The target is a bacterial DUF5679 domain-containing protein.

Target sequence: MTQQKPRPVPGVFKNVMVPIQLWLLGQGRCVGCGRDLGSGKSTPIKGVGQKIVCECGRVFIKEAKTNQYRRALLSEV

Starting nanobody, numbered sequentially along the chain: QVQLVESGGGLVQAGGSLRLSCAASGRTSSILIVGWFRQAQGKEREFVATILWSGSSTYYTNSVKGRFTISRDDATNTVYLQMNSLKPEDTAIYYCAARVSASGVYFGSAKTFDYWGQGTQVTVSS

Predicted structure:
């Protein structure tokens, strides 16, 4: 390879981004666009909590047990 | 579309203090969070602290809690990192970075921050 670019530091950024995303979710913010998740479209999911669809299209779950936001699983989208 | 300029680095003795500044310009209304990262020679770039652009909530890496404070001046679009009780292991190039809203990344992205400054050197002598 004739290209010698500085190697990205992907493992460091990946390991850091999970805590930062969890912090944003704890602030009630979409981890993609930053919008307030309280203003998203909310629909109940039996036995889980609320499905929250941000205006940007990203999907989150507000857990009934903890009242905390998390990213939706693929099966929950 | 966002420019970030760091300043305030320099040489300081252990136990001393420095205040770093990150002046943001351009489409600053799109900023979600601003963070500080650092990279010591021969080491990987590491997260230091972050702040919500439209609020006061902050998050720190464990090694700087109680010593570093991130803050924002809304009037000047500037983010600060007040670094107290500095140690030689804090020696690094410090980078300001911003993550913007509506980045076009939808699912499965590992991307962290969209815009980066050029960095400012902090050297802590023993």
């Amino acid at each position: 390879m004739t290209q010698q670019k500085p190697r990205p530091v992907p493992g460091v950024f990946k390991n850091v981004m999970v805590p930062i995303q969890l912090w944003l979710l704890g602030q009630g913010r979409c981890v993609g666009c930053g919008r307030d998740l309280g203003s998203g479209k909310s629909t109940p999911i039996k036995g889980v909590g609320q499905k929250i669809v941000c205006e940007c299209g990203r999907v989150f779950i507000k857990e009934a047990k903890t009242n905390q936001y998390r990213r939706a699983l693929l099966s929950e989208v | 579309q966002v420019q970030l300029v760091e300043s305030g680095g320099g040489l300081v003795q252990a136990g001393g203090s420095l205040r770093l500044s990150c002046a943001a310009s351009g489409r600053t209304s799109s900023i979600l969070i601003v963070g500080w990262f650092r990279q010591a020679q021969g080491k990987e770039r590491e997260f230091v602290a972050t702040i919500l652009w439209s609020g006061s909530s902050t998050y720190y890496t464990n090694s700087v809690k109680g010593r570093f404070t991130i803050s924002r001046d809304d009037a000047t679009n500037t983010v600060y990192l007040q670094m107290n009780s500095l140690k030689p292991e804090d020696t690094a190039i410090y980078y300001c970075a911003a993550r913007v809203s509506a980045s076009g990344v939808y699912f499965g992205s590992a991307k962290t921050f969209d815009y980066w400054g050029q960095g400012t050197q902090v050297t802590v002598s023993s």

All structures and outcomes below are computed predictions, and none was measured in an experiment.

The first candidate made L52P + S57T in CDR2 of the starting nanobody, which served as the template. Leu52 had rested against the target's Trp23 and Gln27, and Ser57 had hydrogen-bonded to that glutamine. With both swaps in place, predicted binding was far weaker than for the template. No reliable bound structure emerged. Proline restricts the backbone and threonine adds a branch close to it, so either could have disturbed the loop.

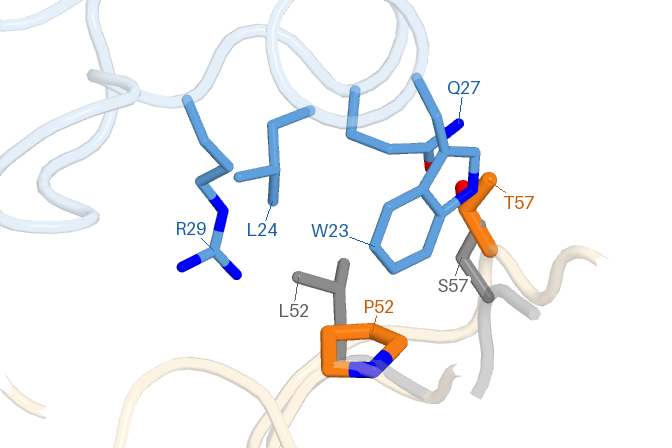
L52P + S57T overlaid on the template's pose near target Trp23, Leu24, Gln27 and Arg29, with old side chains gray, new ones orange and target residues blue. The close-ups each come from a single predicted structure, whose polar contacts are dashed; only those that persist from model to model count as bonds in the text.

R99Y changed a CDR3 arginine that had only grazed the target's Val31 and Gly32. The computed verdict was improved binding, and this candidate became the template. The nanobody shifted, and Tyr99 lay against the target's Met17 and Val31 while hydrogen-bonding to Gln21 and the Val31 backbone. The binder's Ala102 also gained a backbone hydrogen bond to target Gly32, and Lys111 one to target Gln21. Tyrosine probably suited this mixed surface by offering a ring to the nonpolar groups and a hydroxyl to the polar ones.

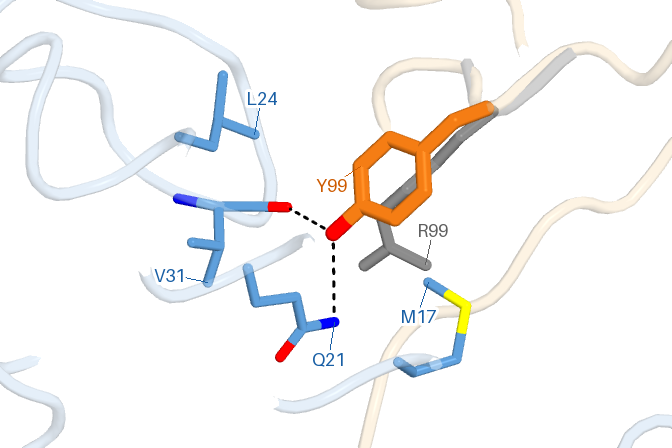
R99Y beside target Met17, Gln21, Leu24 and Val31, with the old binder overlaid on the new pose.

In I33L + F107D, the CDR1 residue Ile33 had touched the target's Trp23, and Phe107 in CDR3 had touched its Leu74 and Val77. The pair was predicted to stabilize binding and was carried forward. In a shifted pose, Leu33 reached both Trp23 and Leu24 on the target helix, while Asp107 made no lasting contact. Leucine branches farther from the backbone than isoleucine and may have fitted the helix better, although neither swap was tried alone.

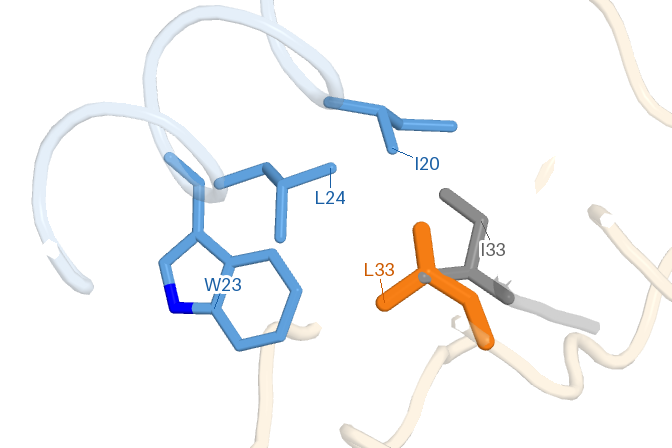
I33L near target Ile20, Trp23 and Leu24.

D114M replaced a CDR3 aspartate that had just brushed the target's Lys5 and Pro6. With methionine there, binding was predicted to be much weaker than for the template. Met114 found the target's Val16 and Met17, but the pose moved and the backbone hydrogen bonds from the binder's Ala102 and Lys111 disappeared. The new hydrophobic contact apparently came at the expense of a better CDR3 arrangement.

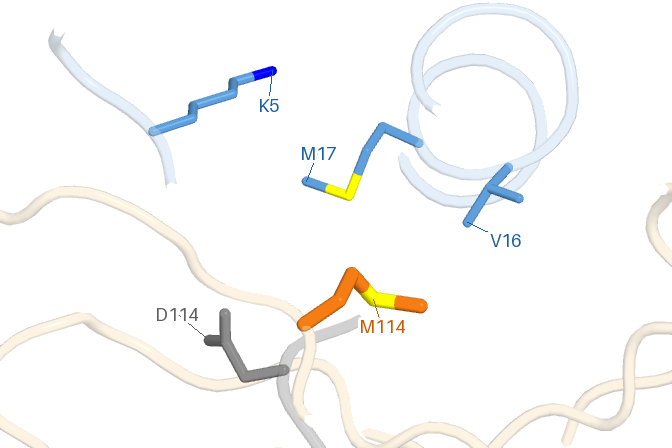
D114M near target Lys5, Val16 and Met17.

A102L enlarged the CDR3 alanine whose backbone hydrogen-bonded to that of the target's Gly32. The predicted verdict was reduced binding, so the template stayed. Leu102 kept the bond and added no contact. The contacts did not explain the loss, though a larger side chain may be awkward where two backbones approach so closely.

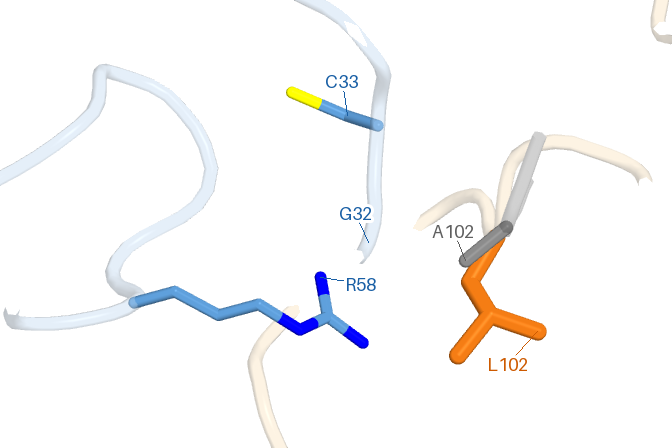
A102L near target Gly32, Cys33 and Arg58.

S57Y returned to the CDR2 serine that hydrogen-bonded to the target's Gln27. This swap was predicted to be strongly destabilizing for binding, and no dependable pose was found. Tyrosine retains a hydroxyl but holds it much farther out, on a bulky ring. Together with the earlier threonine candidate, this suggested little room at position 57.

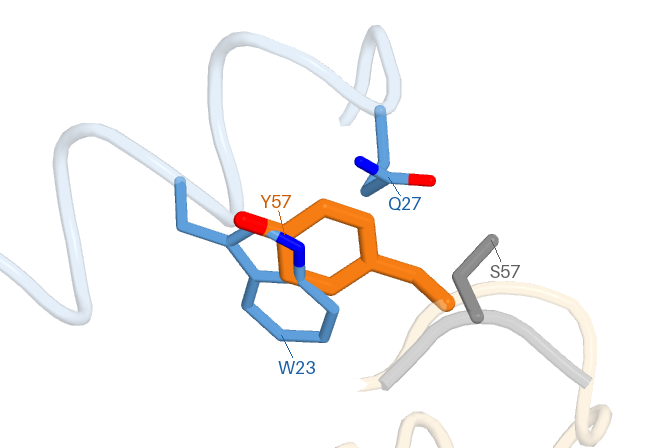
S57Y overlaid on the template's pose near target Trp23 and Gln27.

L32E put an acid in place of the CDR1 leucine that lay against the target's Gly34. With it, expected binding fell far below the template's. The model could not place the nanobody with confidence. A plausible reason is that glutamate must give up water to sit against a glycine, which offers no opposite charge in return.

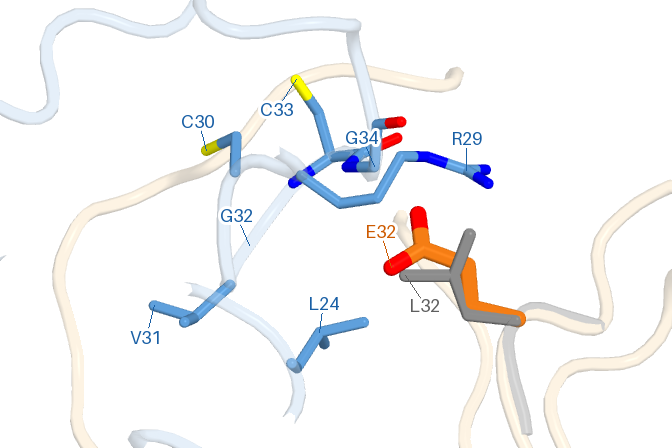
L32E overlaid on the template's pose near target Leu24 and the stretch from Arg29 to Gly34.

Y106G removed a CDR3 ring that had leaned on the target's Arg58, at a position whose backbone bonded to target Cys56. The computed verdict was essentially unchanged binding, and the template was kept. Gly106 only skimmed Arg58, but the binder's Ala102 gained a backbone hydrogen bond to that arginine, and Ser109 met target Arg71. These gains may have offset the loss.

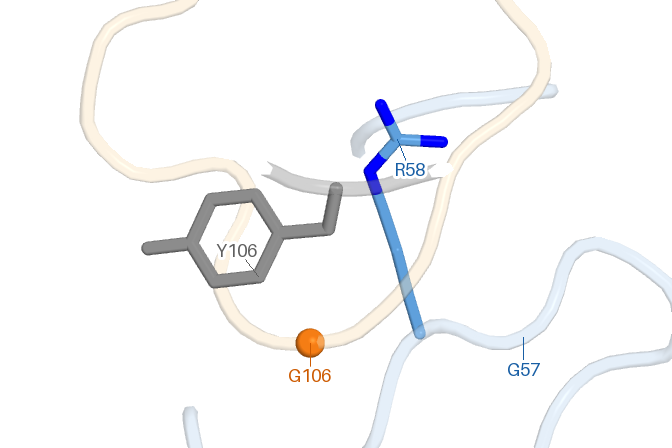
Y106G near target Gly57 and Arg58, with the old binder overlaid on the new pose.

S101D + A102L altered neighbors in CDR3, where Ser101 had touched the target's Cys33 and Ala102 had bonded to the Gly32 backbone. The prediction was a large destabilization of binding. Asp101 still reached Cys33, but Leu102 lost steady contact with the target. Since A102L alone had cost less and kept its bond, the aspartate probably added to the damage, perhaps by bringing charge against the cysteine-bearing loop.

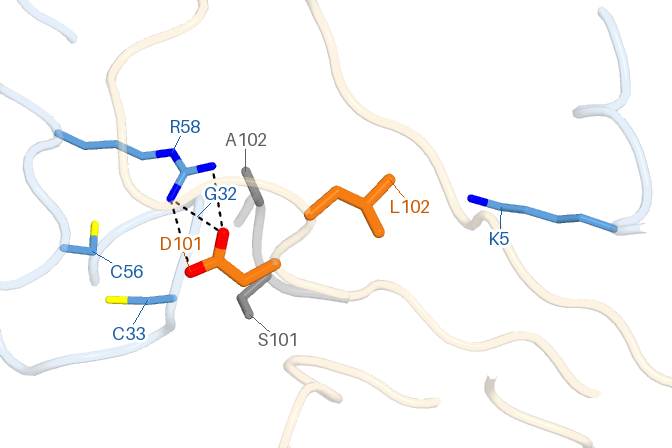
S101D + A102L near target Lys5, Gly32, Cys33, Cys56 and Arg58, with the old binder overlaid on the new pose.

Y59F + Y99I exchanged two tyrosines. Tyr59 in CDR2 had covered the target's Pro19, Ile20 and Trp23, while Tyr99 had touched Met17 and Leu24 and hydrogen-bonded to Gln21 and Val31. With these swaps, modelled binding was far weaker than for the template. Phe59 preserved its contacts, but Ile99 retained only Met17. The pose shifted, and the backbone bonds from the binder's Ala102 and Lys111 vanished. Position 99 was the likelier culprit, because isoleucine has neither the reach nor the hydroxyl of tyrosine.

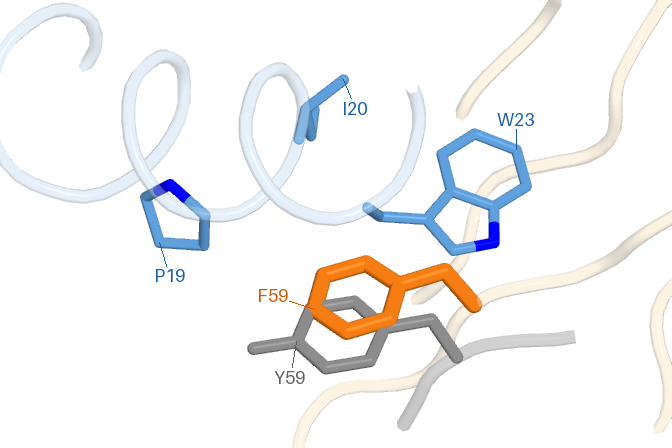
Y59F near target Pro19, Ile20 and Trp23.

Y115T changed a residue at the end of CDR3 that had no persistent contact with the target. The predicted verdict was about the same binding, and the swap was not adopted. Thr115 likewise stayed off the target, which probably explains the tolerance. The binder's Tyr99 lost touch with target Leu24 at no evident cost.

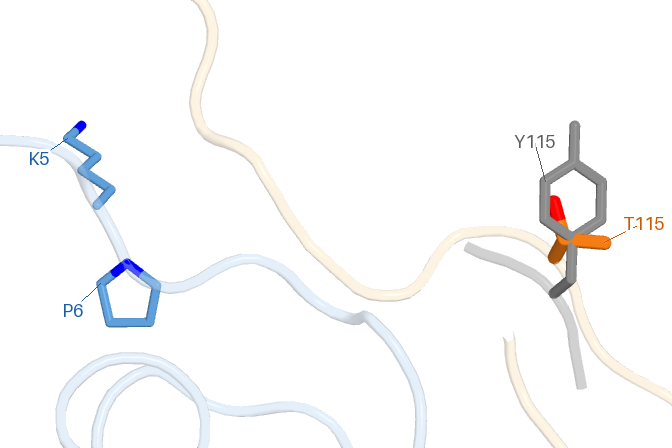
Y115T with target Lys5 and Pro6.

L33I + S57I restored the original residue at 33, where leucine had touched the target's Trp23 and Leu24, and replaced the serine bonded to target Gln27. The combination was computed to destabilize binding severely. It yielded no trustworthy pose. Ile33 had been compatible with a bound structure earlier, so suspicion fell mainly on Ile57. Every candidate with a larger residue there had now lost its pose.

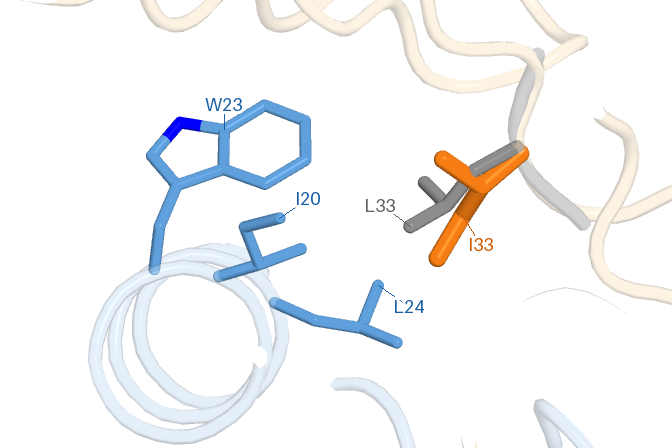
L33I overlaid on the template's pose near target Ile20, Trp23 and Leu24.

K111R kept the positive charge at a CDR3 position where lysine had touched the target's Gly32 and bonded through its backbone to Gln21. With arginine in place, predicted binding was weaker than for the template. Arg111 hydrogen-bonded to the Gly32 backbone but gave up Gln21, and the binder's Leu33 and Tyr99 both slipped off target Leu24. A bulkier cation may have been hard to accommodate near the target's Arg58 and Arg71.

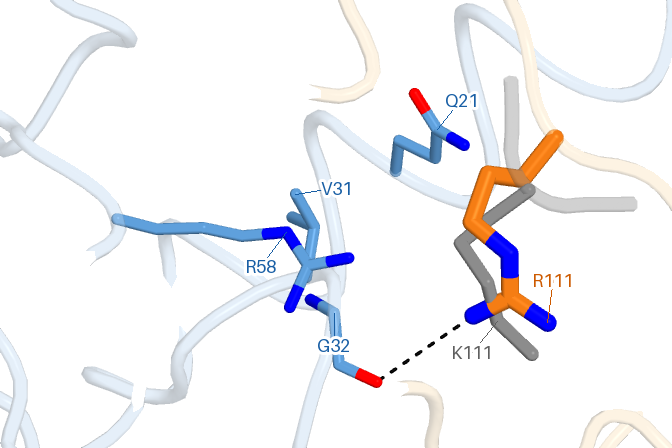
K111R near target Gln21, Val31, Gly32 and Arg58.

T58G + K111E reversed the charge of that same lysine and trimmed Thr58 in CDR2, which had made a backbone hydrogen bond with the target's Trp23. The computed verdict was improved binding, making this the new template. Glu111 kept the Gln21 bond, lay against Val31 and formed salt bridges with the target's Arg58 and Arg71. Gly58 had little contact with Trp23, while the binder's Leu52 regained target Gln27 and Trp116 reached target Val9. Matching an acid to the arginines is the natural explanation, but the glycine's share was not separated.

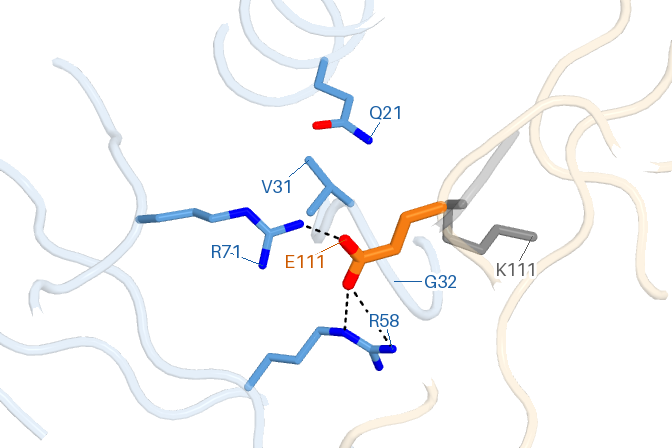
K111E near target Gln21, Val31, Gly32, Arg58 and Arg71.

A102I + E111D enlarged the alanine that now both touched and bonded to the target's Gly32, and shortened the glutamate paired with its arginines. This candidate was predicted to destabilize binding and was set aside. Asp111 kept all the glutamate's partners. Ile102 held the backbone bond but no longer nestled against Gly32, and the binder's Phe37 lost target Val12. Bulk at 102 would fit the earlier leucine result, though the shorter acid may also have contributed.

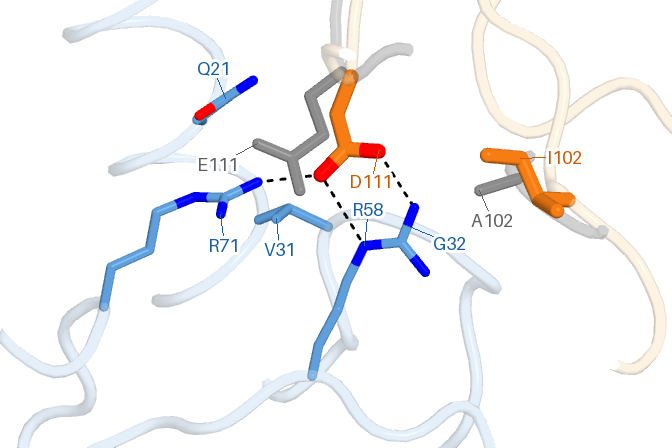
E111D + A102I near target Gln21, Val31, Gly32, Arg58 and Arg71.

S101W + G104Y introduced aromatic rings into CDR3, where Ser101 had touched the target's Cys33 and Gly104 had skirted Cys56 and Arg58. With both present, expected binding was much weaker than for the template. Trp101 still touched only Cys33, and Tyr104 hardly met Arg58. The binder's Ala102 lost its snug fit against Gly32, and framework contacts with the target's Val9 and Val12 fell away. The rings seemed to add bulk without finding a pocket.

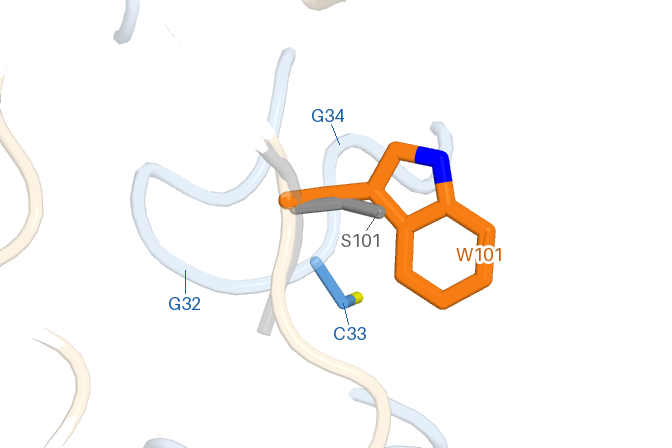
S101W near target Gly32, Cys33 and Gly34.

Y99L + E111Y replaced the tyrosine that met the target's Met17, Gln21 and Val31, along with the glutamate that met Gln21, Val31, Arg58 and Arg71. The predicted verdict was sharply reduced binding. In a shifted pose, Leu99 scarcely reached Met17, and Tyr111 settled on that methionine with no salt bridges. The binder's Leu32 also lost the target's Leu24 and Gly34. Stripping polar interactions from both positions probably unseated CDR3, although their separate costs were unknown.

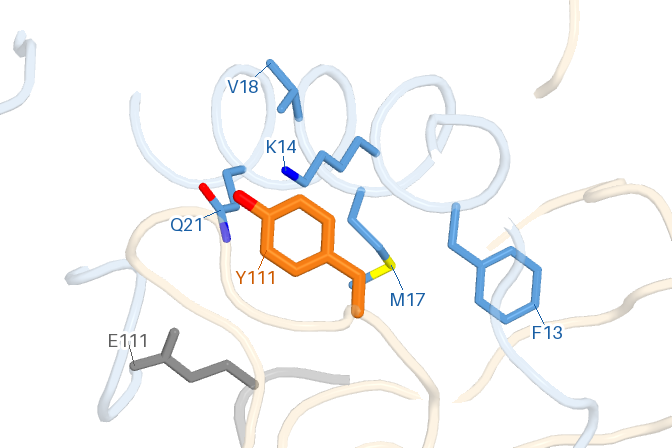
E111Y near target Phe13, Lys14, Met17, Val18 and Gln21, with the old binder overlaid on the new pose.

The best design overall was the T58G + K111E candidate, carrying I33L + T58G + R99Y + F107D + K111E relative to the start. It was predicted to bind far better than the starting nanobody, with a confidently modelled interface.

Final sequence: QVQLVESGGGLVQAGGSLRLSCAASGRTSSILLVGWFRQAQGKEREFVATILWSGSSGYYTNSVKGRFTISRDDATNTVYLQMNSLKPEDTAIYYCAAYVSASGVYDGSAETFDYWGQGTQVTVSS

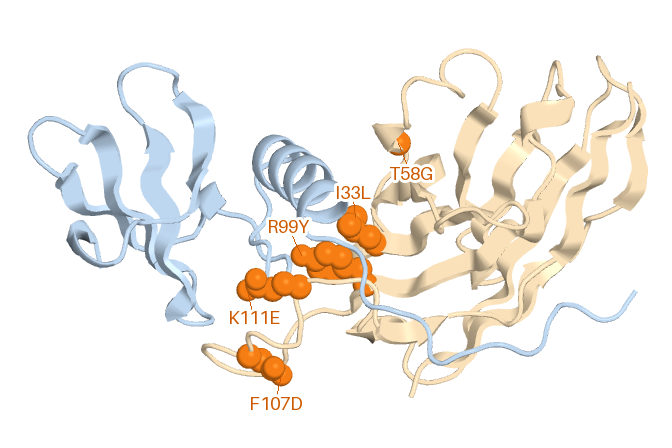
The whole final complex, with the target pale blue, the binder pale orange and side chains that differ from the start as orange spheres.

The predictions favor a binder that covers the target's helical face from Met17 to Gln27 with nonpolar and aromatic side chains. Leu32, Leu33, Phe47, Leu52, Tyr59 and Phe113 did this here, while the framework's Phe37 and Trp116 met the target's Val9 and Val12 region. Beside that face, the predictions favor tyrosine at binder position 99, touching Met17 and hydrogen-bonding to Gln21 and the Val31 backbone. They also favor an acid at 111, with glutamate the best supported, facing the target's Arg58 and Arg71.

Small residues are favored elsewhere: alanine at binder position 102 against the target's Gly32, serine at 101 against Cys33, and serine at 57 near Gln27. Positions 106 and 115 appear more forgiving. The changes to avoid, on these predictions, are added bulk at 57 or 102, an acid at 32, methionine at 114, a larger cation at 111 and, with less certainty because they came in pairs, bulk or charge at 101 and aliphatic replacements for Tyr99.